Engineer: This site on a thioredoxin family protein from Flavicella mixes acidic and greasy side chains along its helices, with lysines and aromatic rings in nearby loops. How does an antibody cover the greasy parts without leaving charges stranded?

Target sequence: MTKFGELINLDIPVLIDFYFEWDKTGENPNEVLRDVVAALGDKAKVIKIDIEKNEILADALKVKANPTFIIYKQGQMKWRQSGELDANTLIGLVQKYA

Starting antibody Fv: VH: QVQLQQSDAELVKPGASVKISCKASGYTFTSFRFHWAKQKPEQGLEWIGYINIQKGTTKYNEKFKGKATLTADKSSSTAYMQLNSLTSEDSAVYFCKRFGEPHWGQGTTLTVSS VL: DIQMTQSPASLSVSVGETVTITCRASENDDDQLAWYQQKQGKSPQLLVYAADLRPDGVPSRFSGSGSGTQYSLKINSLQSEDFGSYYCQHAEDGLLTFGGGTRLEIK

Analyst: That is the question for each mutation. Every structure and binding effect here is computed, and none of these antibodies has been made or assayed. Numbering is sequential along each chain. Antibody residues are marked heavy-chain or light-chain, and the rest are the target's.

Engineer: The first round changes heavy-chain Thr30 to Trp and light-chain Asp52 to Gln. What happens?

Analyst: The threonine rests against Lys64, and the aspartate forms a salt bridge with Lys3. Predicted affinity holds about level, so the start remains the working design. The tryptophan covers Phe20, Ile51, Glu55, Ala58 and Asp59 and hydrogen-bonds to the Val63 backbone, while the glutamine gives up the bridge. A gain and a loss may cancel.

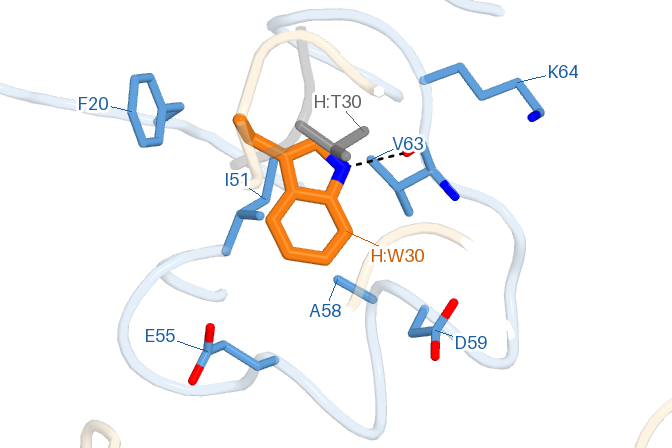
Heavy-chain Thr30 to Trp near Phe20, Ile51 and Val63, with the old side chain gray, the new one orange and target residues blue. Each close-up shows one of several predicted models, with close polar atoms joined by dashes; the text goes by what most predictions agree on, which may be fewer bonds.

Engineer: What about heavy-chain Phe32 to Ile with light-chain Gln32 to Phe?

Analyst: The original phenylalanine lies against Trp22, and the glutamine grazes Met1 and Asn54. The predicted effect is strongly negative. The isoleucine finds no lasting contact and the new ring only brushes Asn54 and Ile56, so aromatic packing seems to be lost without compensation.

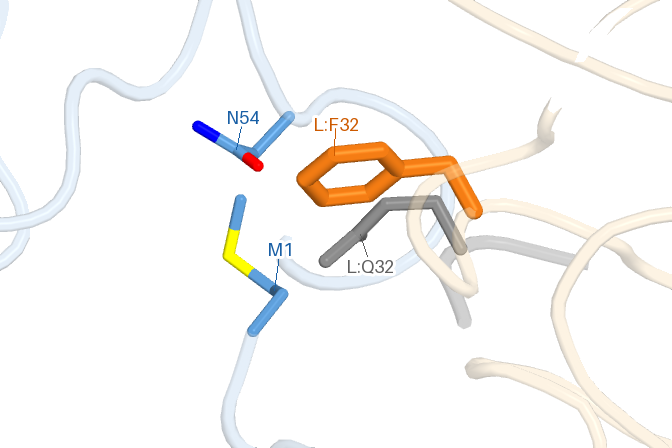
Light-chain Gln32 to Phe beside Met1 and Asn54.

Engineer: And heavy-chain Gln54 to Lys with light-chain Pro55 to Leu?

Analyst: The glutamine just reaches Trp22, and the proline has no regular partner. Predicted affinity rises, and this becomes the working design. The lysine lies against Trp22, and the leucine meets Ala60. A long cationic side chain suits an aromatic face, and leucine suits a small nonpolar one, so either could be responsible.

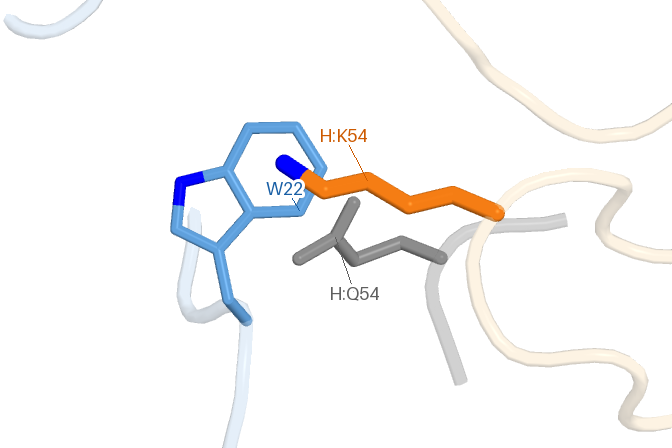
Heavy-chain Gln54 to Lys beside Trp22.

Engineer: Next is light-chain Tyr49 to Leu with light-chain Asp93 to Ser.

Analyst: The tyrosine, a framework residue, covers Leu57 and Ala60. The aspartate sits against Lys53, their backbones hydrogen-bonded. The variant ranks far lower, with no dependable placement on the target. New contacts cannot be read, though leucine may be too small to replace the ring.

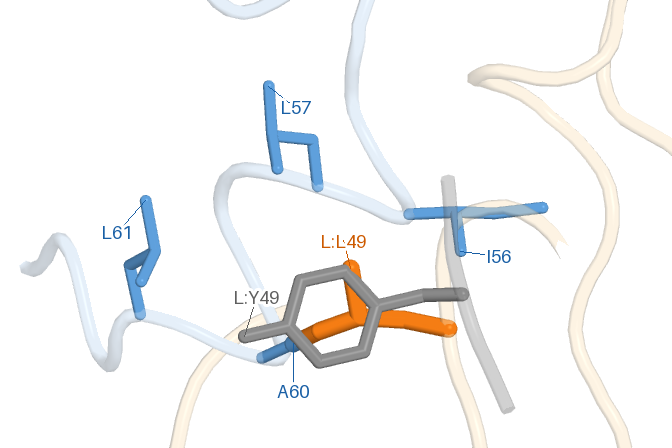
Light-chain Tyr49 to Leu near Ile56, Leu57, Ala60 and Leu61.

Engineer: How does heavy-chain Arg33 to Ile fare alongside light-chain Leu53 to Arg?

Analyst: Arg33 of the heavy chain forms a salt bridge with Glu55, leans on Glu52 and hydrogen-bonds to its backbone. The leucine covers Phe4 and Gly5. This pair is predicted to impair binding. Isoleucine hardly reaches either glutamate, and the new arginine keeps only Phe4. Losing a positive charge beside two acids is the likelier cost.

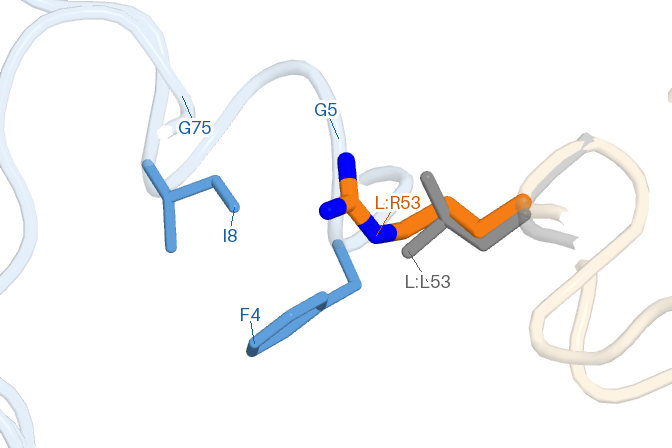
Light-chain Leu53 to Arg near Phe4, Gly5 and Ile8.

Engineer: Suppose heavy-chain Thr30 to Trp is combined with heavy-chain Arg33 to Glu.

Analyst: The threonine now only skims Ile51, Val63 and Lys64, while the arginine holds Glu52 and Glu55. Predicted affinity falls sharply. The tryptophan packs against Lys64, but the new glutamate sits near both target acids, and heavy-chain His35 loses its hydrogen bond to Glu55. Repulsion is the probable cause, since this tryptophan appears earlier without a net penalty.

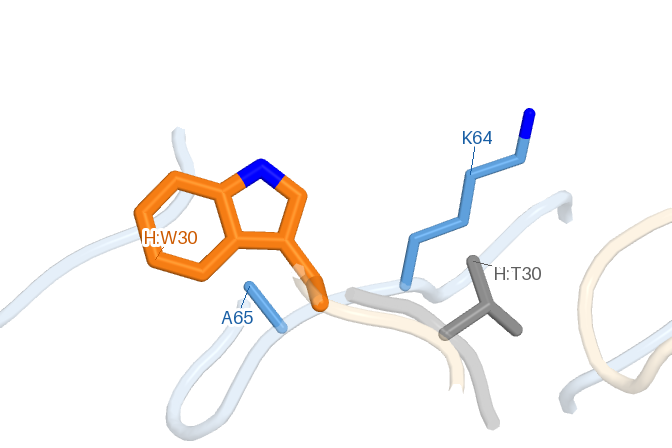
Heavy-chain Thr30 to Trp near Lys64 and Ala65, with the old binder overlaid on the new pose.

Engineer: What comes of heavy-chain Phe99 to Tyr with light-chain Leu55 to Ile?

Analyst: The phenylalanine, in the third heavy-chain loop, contacts Glu55, Ile56 and Asp59, and the leucine touches Ala60. The pair is predicted to improve binding, and both mutations enter the working design. The tyrosine nestles among Ile51, Glu55, Ala58, Asp59 and Val63, hydrogen-bonding to the backbones of Ala58, Asp59 and Val63. Isoleucine simply keeps Ala60. The added hydroxyl plausibly anchors the ring, though its effect is not isolated.

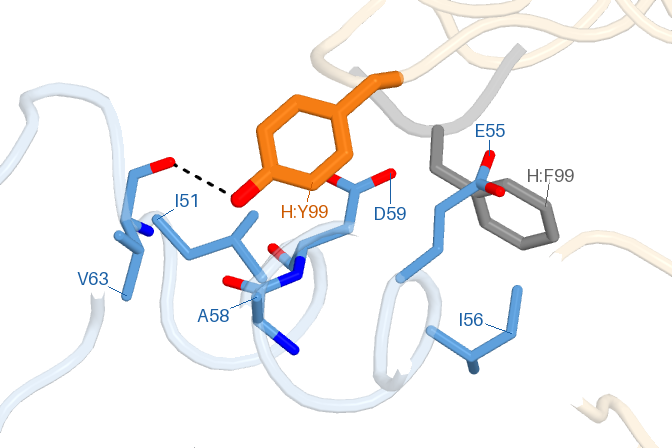
Heavy-chain Phe99 to Tyr among Ile51, Glu55, Ala58, Asp59 and Val63.

Engineer: Then heavy-chain Phe29 to Tyr, with light-chain Ala51 to Gln?

Analyst: This phenylalanine packs against Phe20 and Lys64, and the alanine lightly touches Lys3. Here the predicted effect is heavily negative. The glutamine gains packing on Lys3, but the tyrosine leaves Phe20 and only grazes Lys64, and heavy-chain Tyr99 loses Ala58. A hydroxyl may have no suitable partner in this spot.

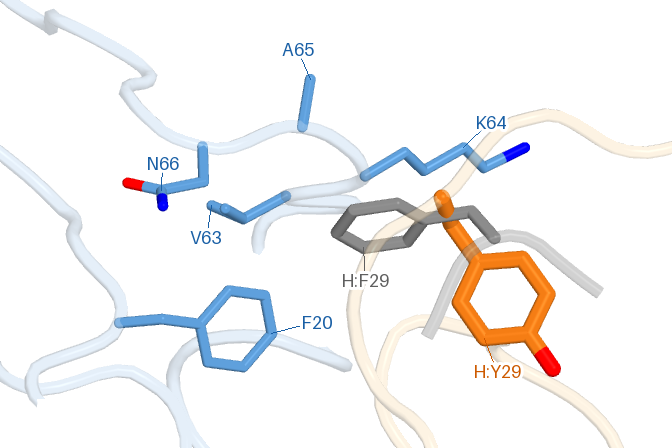
Heavy-chain Phe29 to Tyr near Phe20, Val63 and Lys64.

Engineer: Take light-chain Asp31 to Asn and light-chain Gln32 to Asn together.

Analyst: The aspartate lies against Lys3, and the glutamine skims Met1, Asn54 and Leu57. This variant ranks lower. Light-chain Asn31 hydrogen-bonds to the backbones of Met1, Thr2 and Phe4, while its neighbor makes only glancing contact. However, heavy-chain Tyr99 and His103 lose hydrogen bonds to Asp59. Bonds to a possibly floppy chain end may not repay that.

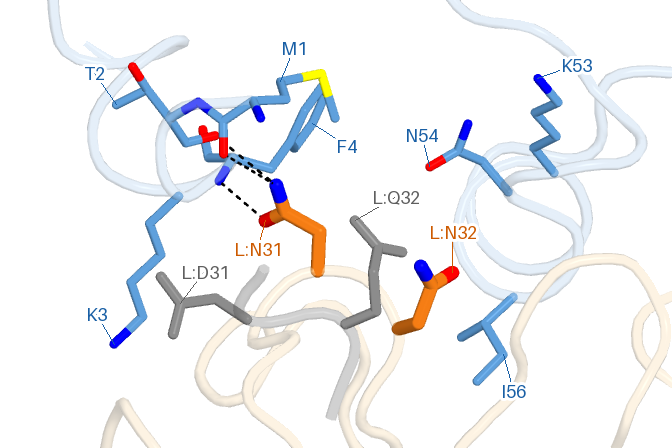
Light-chain Asp31 to Asn and Gln32 to Asn near Met1, Lys3, Phe4 and Asn54.

Engineer: What about heavy-chain Arg33 to Phe with light-chain Leu53 to Val?

Analyst: The arginine still engages Glu52 and Glu55, and the leucine Phe4 and Gly5. Predicted affinity falls steeply, and no reliable bound arrangement emerges. A ring cannot supply a salt bridge, which fits the other arginine replacements, although the shorter valine may contribute.

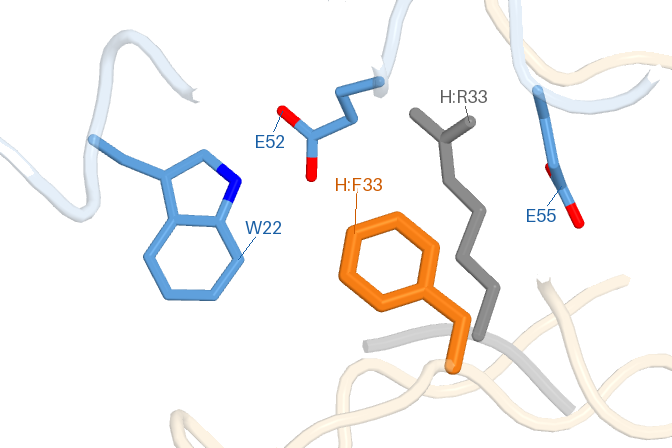
Heavy-chain Arg33 to Phe near Trp22, Glu52 and Glu55, with the variant overlaid on the earlier design's pose.

Engineer: And heavy-chain Phe29 to Ser with light-chain Gln32 to Asn?

Analyst: The ring contacts Phe20 and Lys64, while the glutamine lightly meets Met1, Asn54 and Leu57. The predicted effect is negative. Serine makes no persistent contact, asparagine remains marginal, and heavy-chain Arg33 lets go of Glu52. A new salt bridge from heavy-chain Lys97 to Asp59 apparently cannot cover these losses.

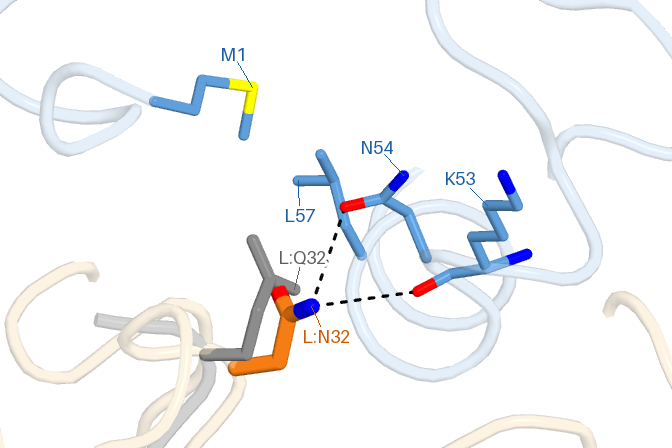
Light-chain Gln32 to Asn near Met1, Lys53, Asn54 and Leu57.

Engineer: Now pair light-chain Gln32 to Asn with light-chain Leu95 to Val.

Analyst: The glutamine has those same faint contacts, and the leucine has no steady ones. These mutations are predicted to impair binding severely. Neither replacement gains a real hold, while heavy-chain Phe29 loses Phe20 and heavy-chain Tyr99 loses its bond to Ala58. Contacts at the mutated positions do not explain so large a drop.

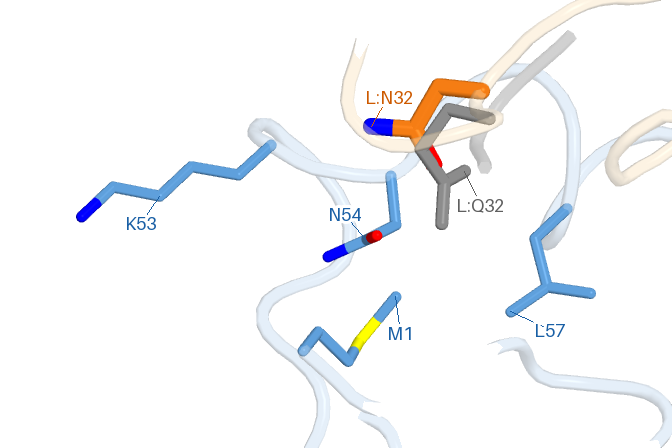
Light-chain Gln32 to Asn with Met1, Lys53, Asn54 and Leu57 drawn.

Engineer: How about heavy-chain His35 to Lys and light-chain Asp52 to Trp?

Analyst: The histidine touches and hydrogen-bonds to Glu55, and the aspartate pairs with Lys3. The result ranks much lower. The new lysine does form a salt bridge with Glu55, but the tryptophan trades Lys3 for Gly5, and the antibody shifts, pulling heavy-chain Phe29 and Phe32 off Phe20. That displacement may matter more than the lost bridge, whose removal is tolerated in the first round.

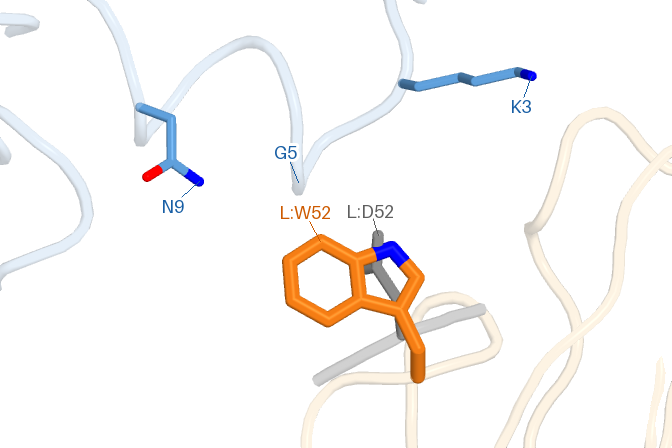
Light-chain Asp52 to Trp near Lys3, Gly5 and Asn9.

Engineer: What happens with heavy-chain Thr30 to Met and light-chain Ala50 to Leu?

Analyst: The threonine has no stable contact by now, and the alanine sits just within reach of Lys3, Phe4 and Leu57. Predicted affinity falls a long way, and the modelled placement is uncertain. Leucine might crowd the space around that alanine, but no contacts are available to confirm it.

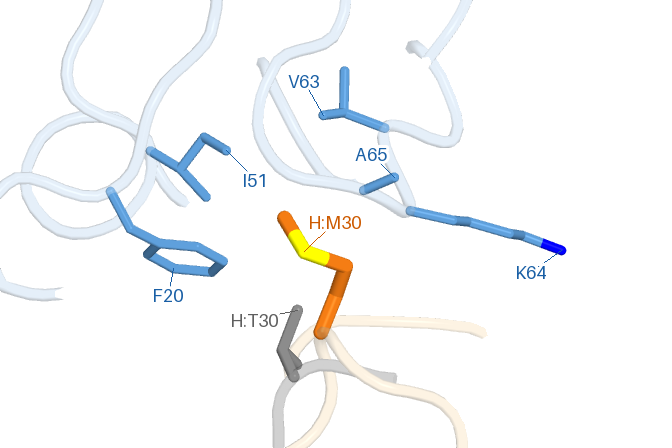
Heavy-chain Thr30 to Met near Phe20, Ile51, Val63 and Lys64.

Engineer: And heavy-chain Phe29 to Trp with light-chain Asp31 to Leu?

Analyst: The phenylalanine rests on Phe20 and Lys64, the aspartate on Lys3. The predicted effect is markedly negative. Tryptophan keeps both partners and adds Val63, but heavy-chain Tyr99 loses Val63. The leucine turns to Phe4, and light-chain Gly66 loses its backbone hydrogen bond to Lys3. The larger ring may compete with the tyrosine while the hold on Lys3 loosens.

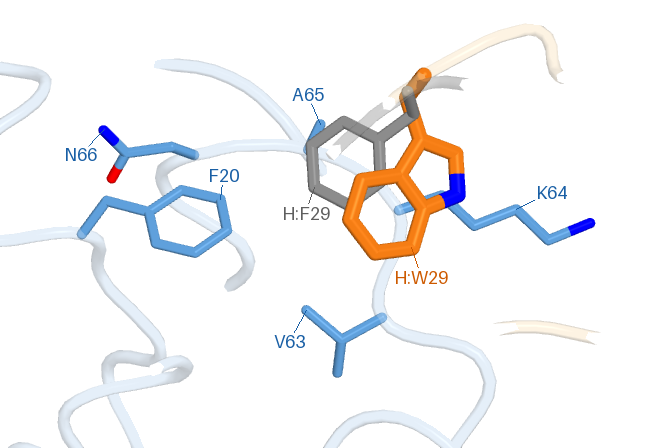
Heavy-chain Phe29 to Trp near Phe20, Val63 and Lys64.

Engineer: Consider heavy-chain Tyr99 to Phe with light-chain Tyr49 to Leu.

Analyst: The heavy-chain tyrosine packs between Ile51 and Val63 with its backbone-directed hydrogen bonds, and the light-chain one covers Leu57, Ala60 and Leu61. This combination ranks far lower and yields no trustworthy complex. Earlier designs dock with heavy-chain Phe99, whereas neither variant with light-chain Leu49 does, so suspicion falls mainly on the leucine.

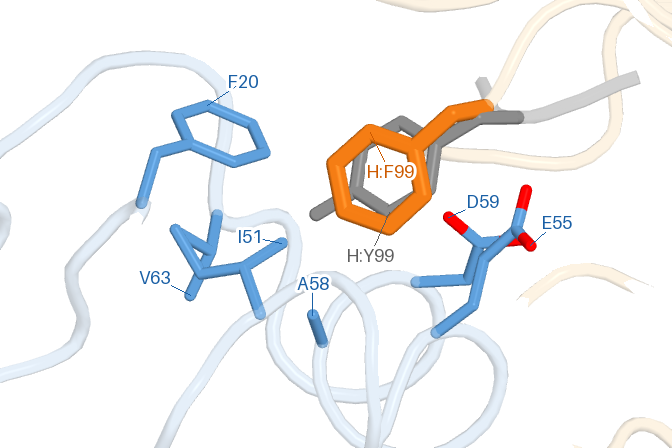
Heavy-chain Tyr99 to Phe among Phe20, Ile51, Ala58, Asp59 and Val63.

Engineer: What about heavy-chain Lys54 to Leu with light-chain Asp31 to Gly?

Analyst: The lysine lies on Trp22 and now also forms a salt bridge with Asp23, while the aspartate touches Lys3. Predicted affinity falls. Leucine keeps Trp22 but cannot pair with Asp23, glycine loses Lys3, and heavy-chain Tyr99 gives up bonds to Ala58 and Asp59. Removing either charge could contribute.

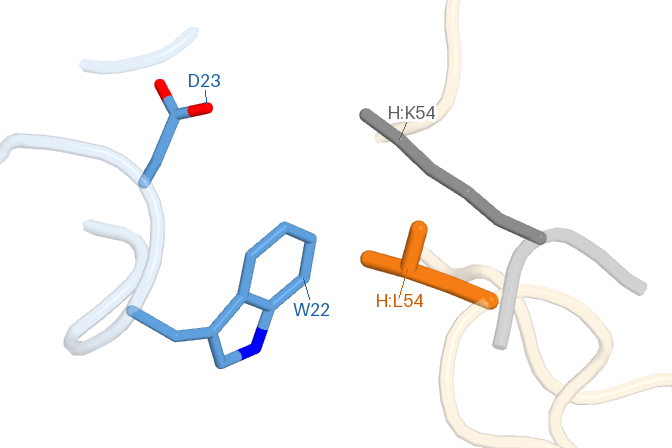
Heavy-chain Lys54 to Leu beside Trp22 and Asp23.

Engineer: Which design comes out best overall?

Analyst: The working design from the seventh round, which carries heavy-chain Gln54 to Lys, heavy-chain Phe99 to Tyr and light-chain Pro55 to Ile, by way of Leu. Its predicted affinity is far above the start's, and its interface is modelled with confidence.

Final sequence: VH: QVQLQQSDAELVKPGASVKISCKASGYTFTSFRFHWAKQKPEQGLEWIGYINIKKGTTKYNEKFKGKATLTADKSSSTAYMQLNSLTSEDSAVYFCKRYGEPHWGQGTTLTVSS VL: DIQMTQSPASLSVSVGETVTITCRASENDDDQLAWYQQKQGKSPQLLVYAADLRIDGVPSRFSGSGSGTQYSLKINSLQSEDFGSYYCQHAEDGLLTFGGGTRLEIK

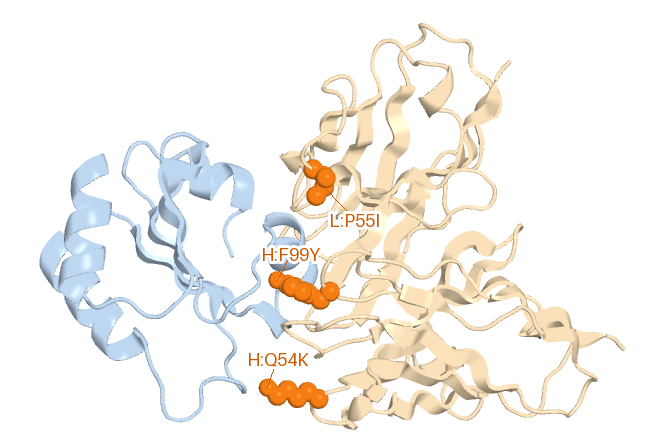
The whole final complex, target pale blue and binder pale orange, with side chains that differ from the start as orange spheres.

Engineer: So what does this target want from a binder?

Analyst: The predictions favor complementary partners for its acids: heavy-chain Arg33 and His35 at Glu52 and Glu55, and heavy-chain Lys54 across Trp22 and Asp23. They favor heavy-chain Tyr99 for combining packing with hydrogen bonds to the target backbone, and phenylalanines at heavy-chain 29 and 32 against Phe20. The nonpolar patch of Leu57, Ala60 and Leu61 suits light-chain Tyr49, with an aliphatic residue at light-chain 55 beside Ala60. Light-chain Leu53 covers Phe4, and light-chain Asp31 and Asp52 attend Lys3.

The predictions disfavor an acid or a nonpolar residue at heavy-chain 33, leucine at light-chain 49, added bulk at light-chain 50 to 52, and new edge contacts that cost heavy-chain Tyr99 its hold. Because every round changes two residues, these preferences remain inferences, best supported where a pattern recurs.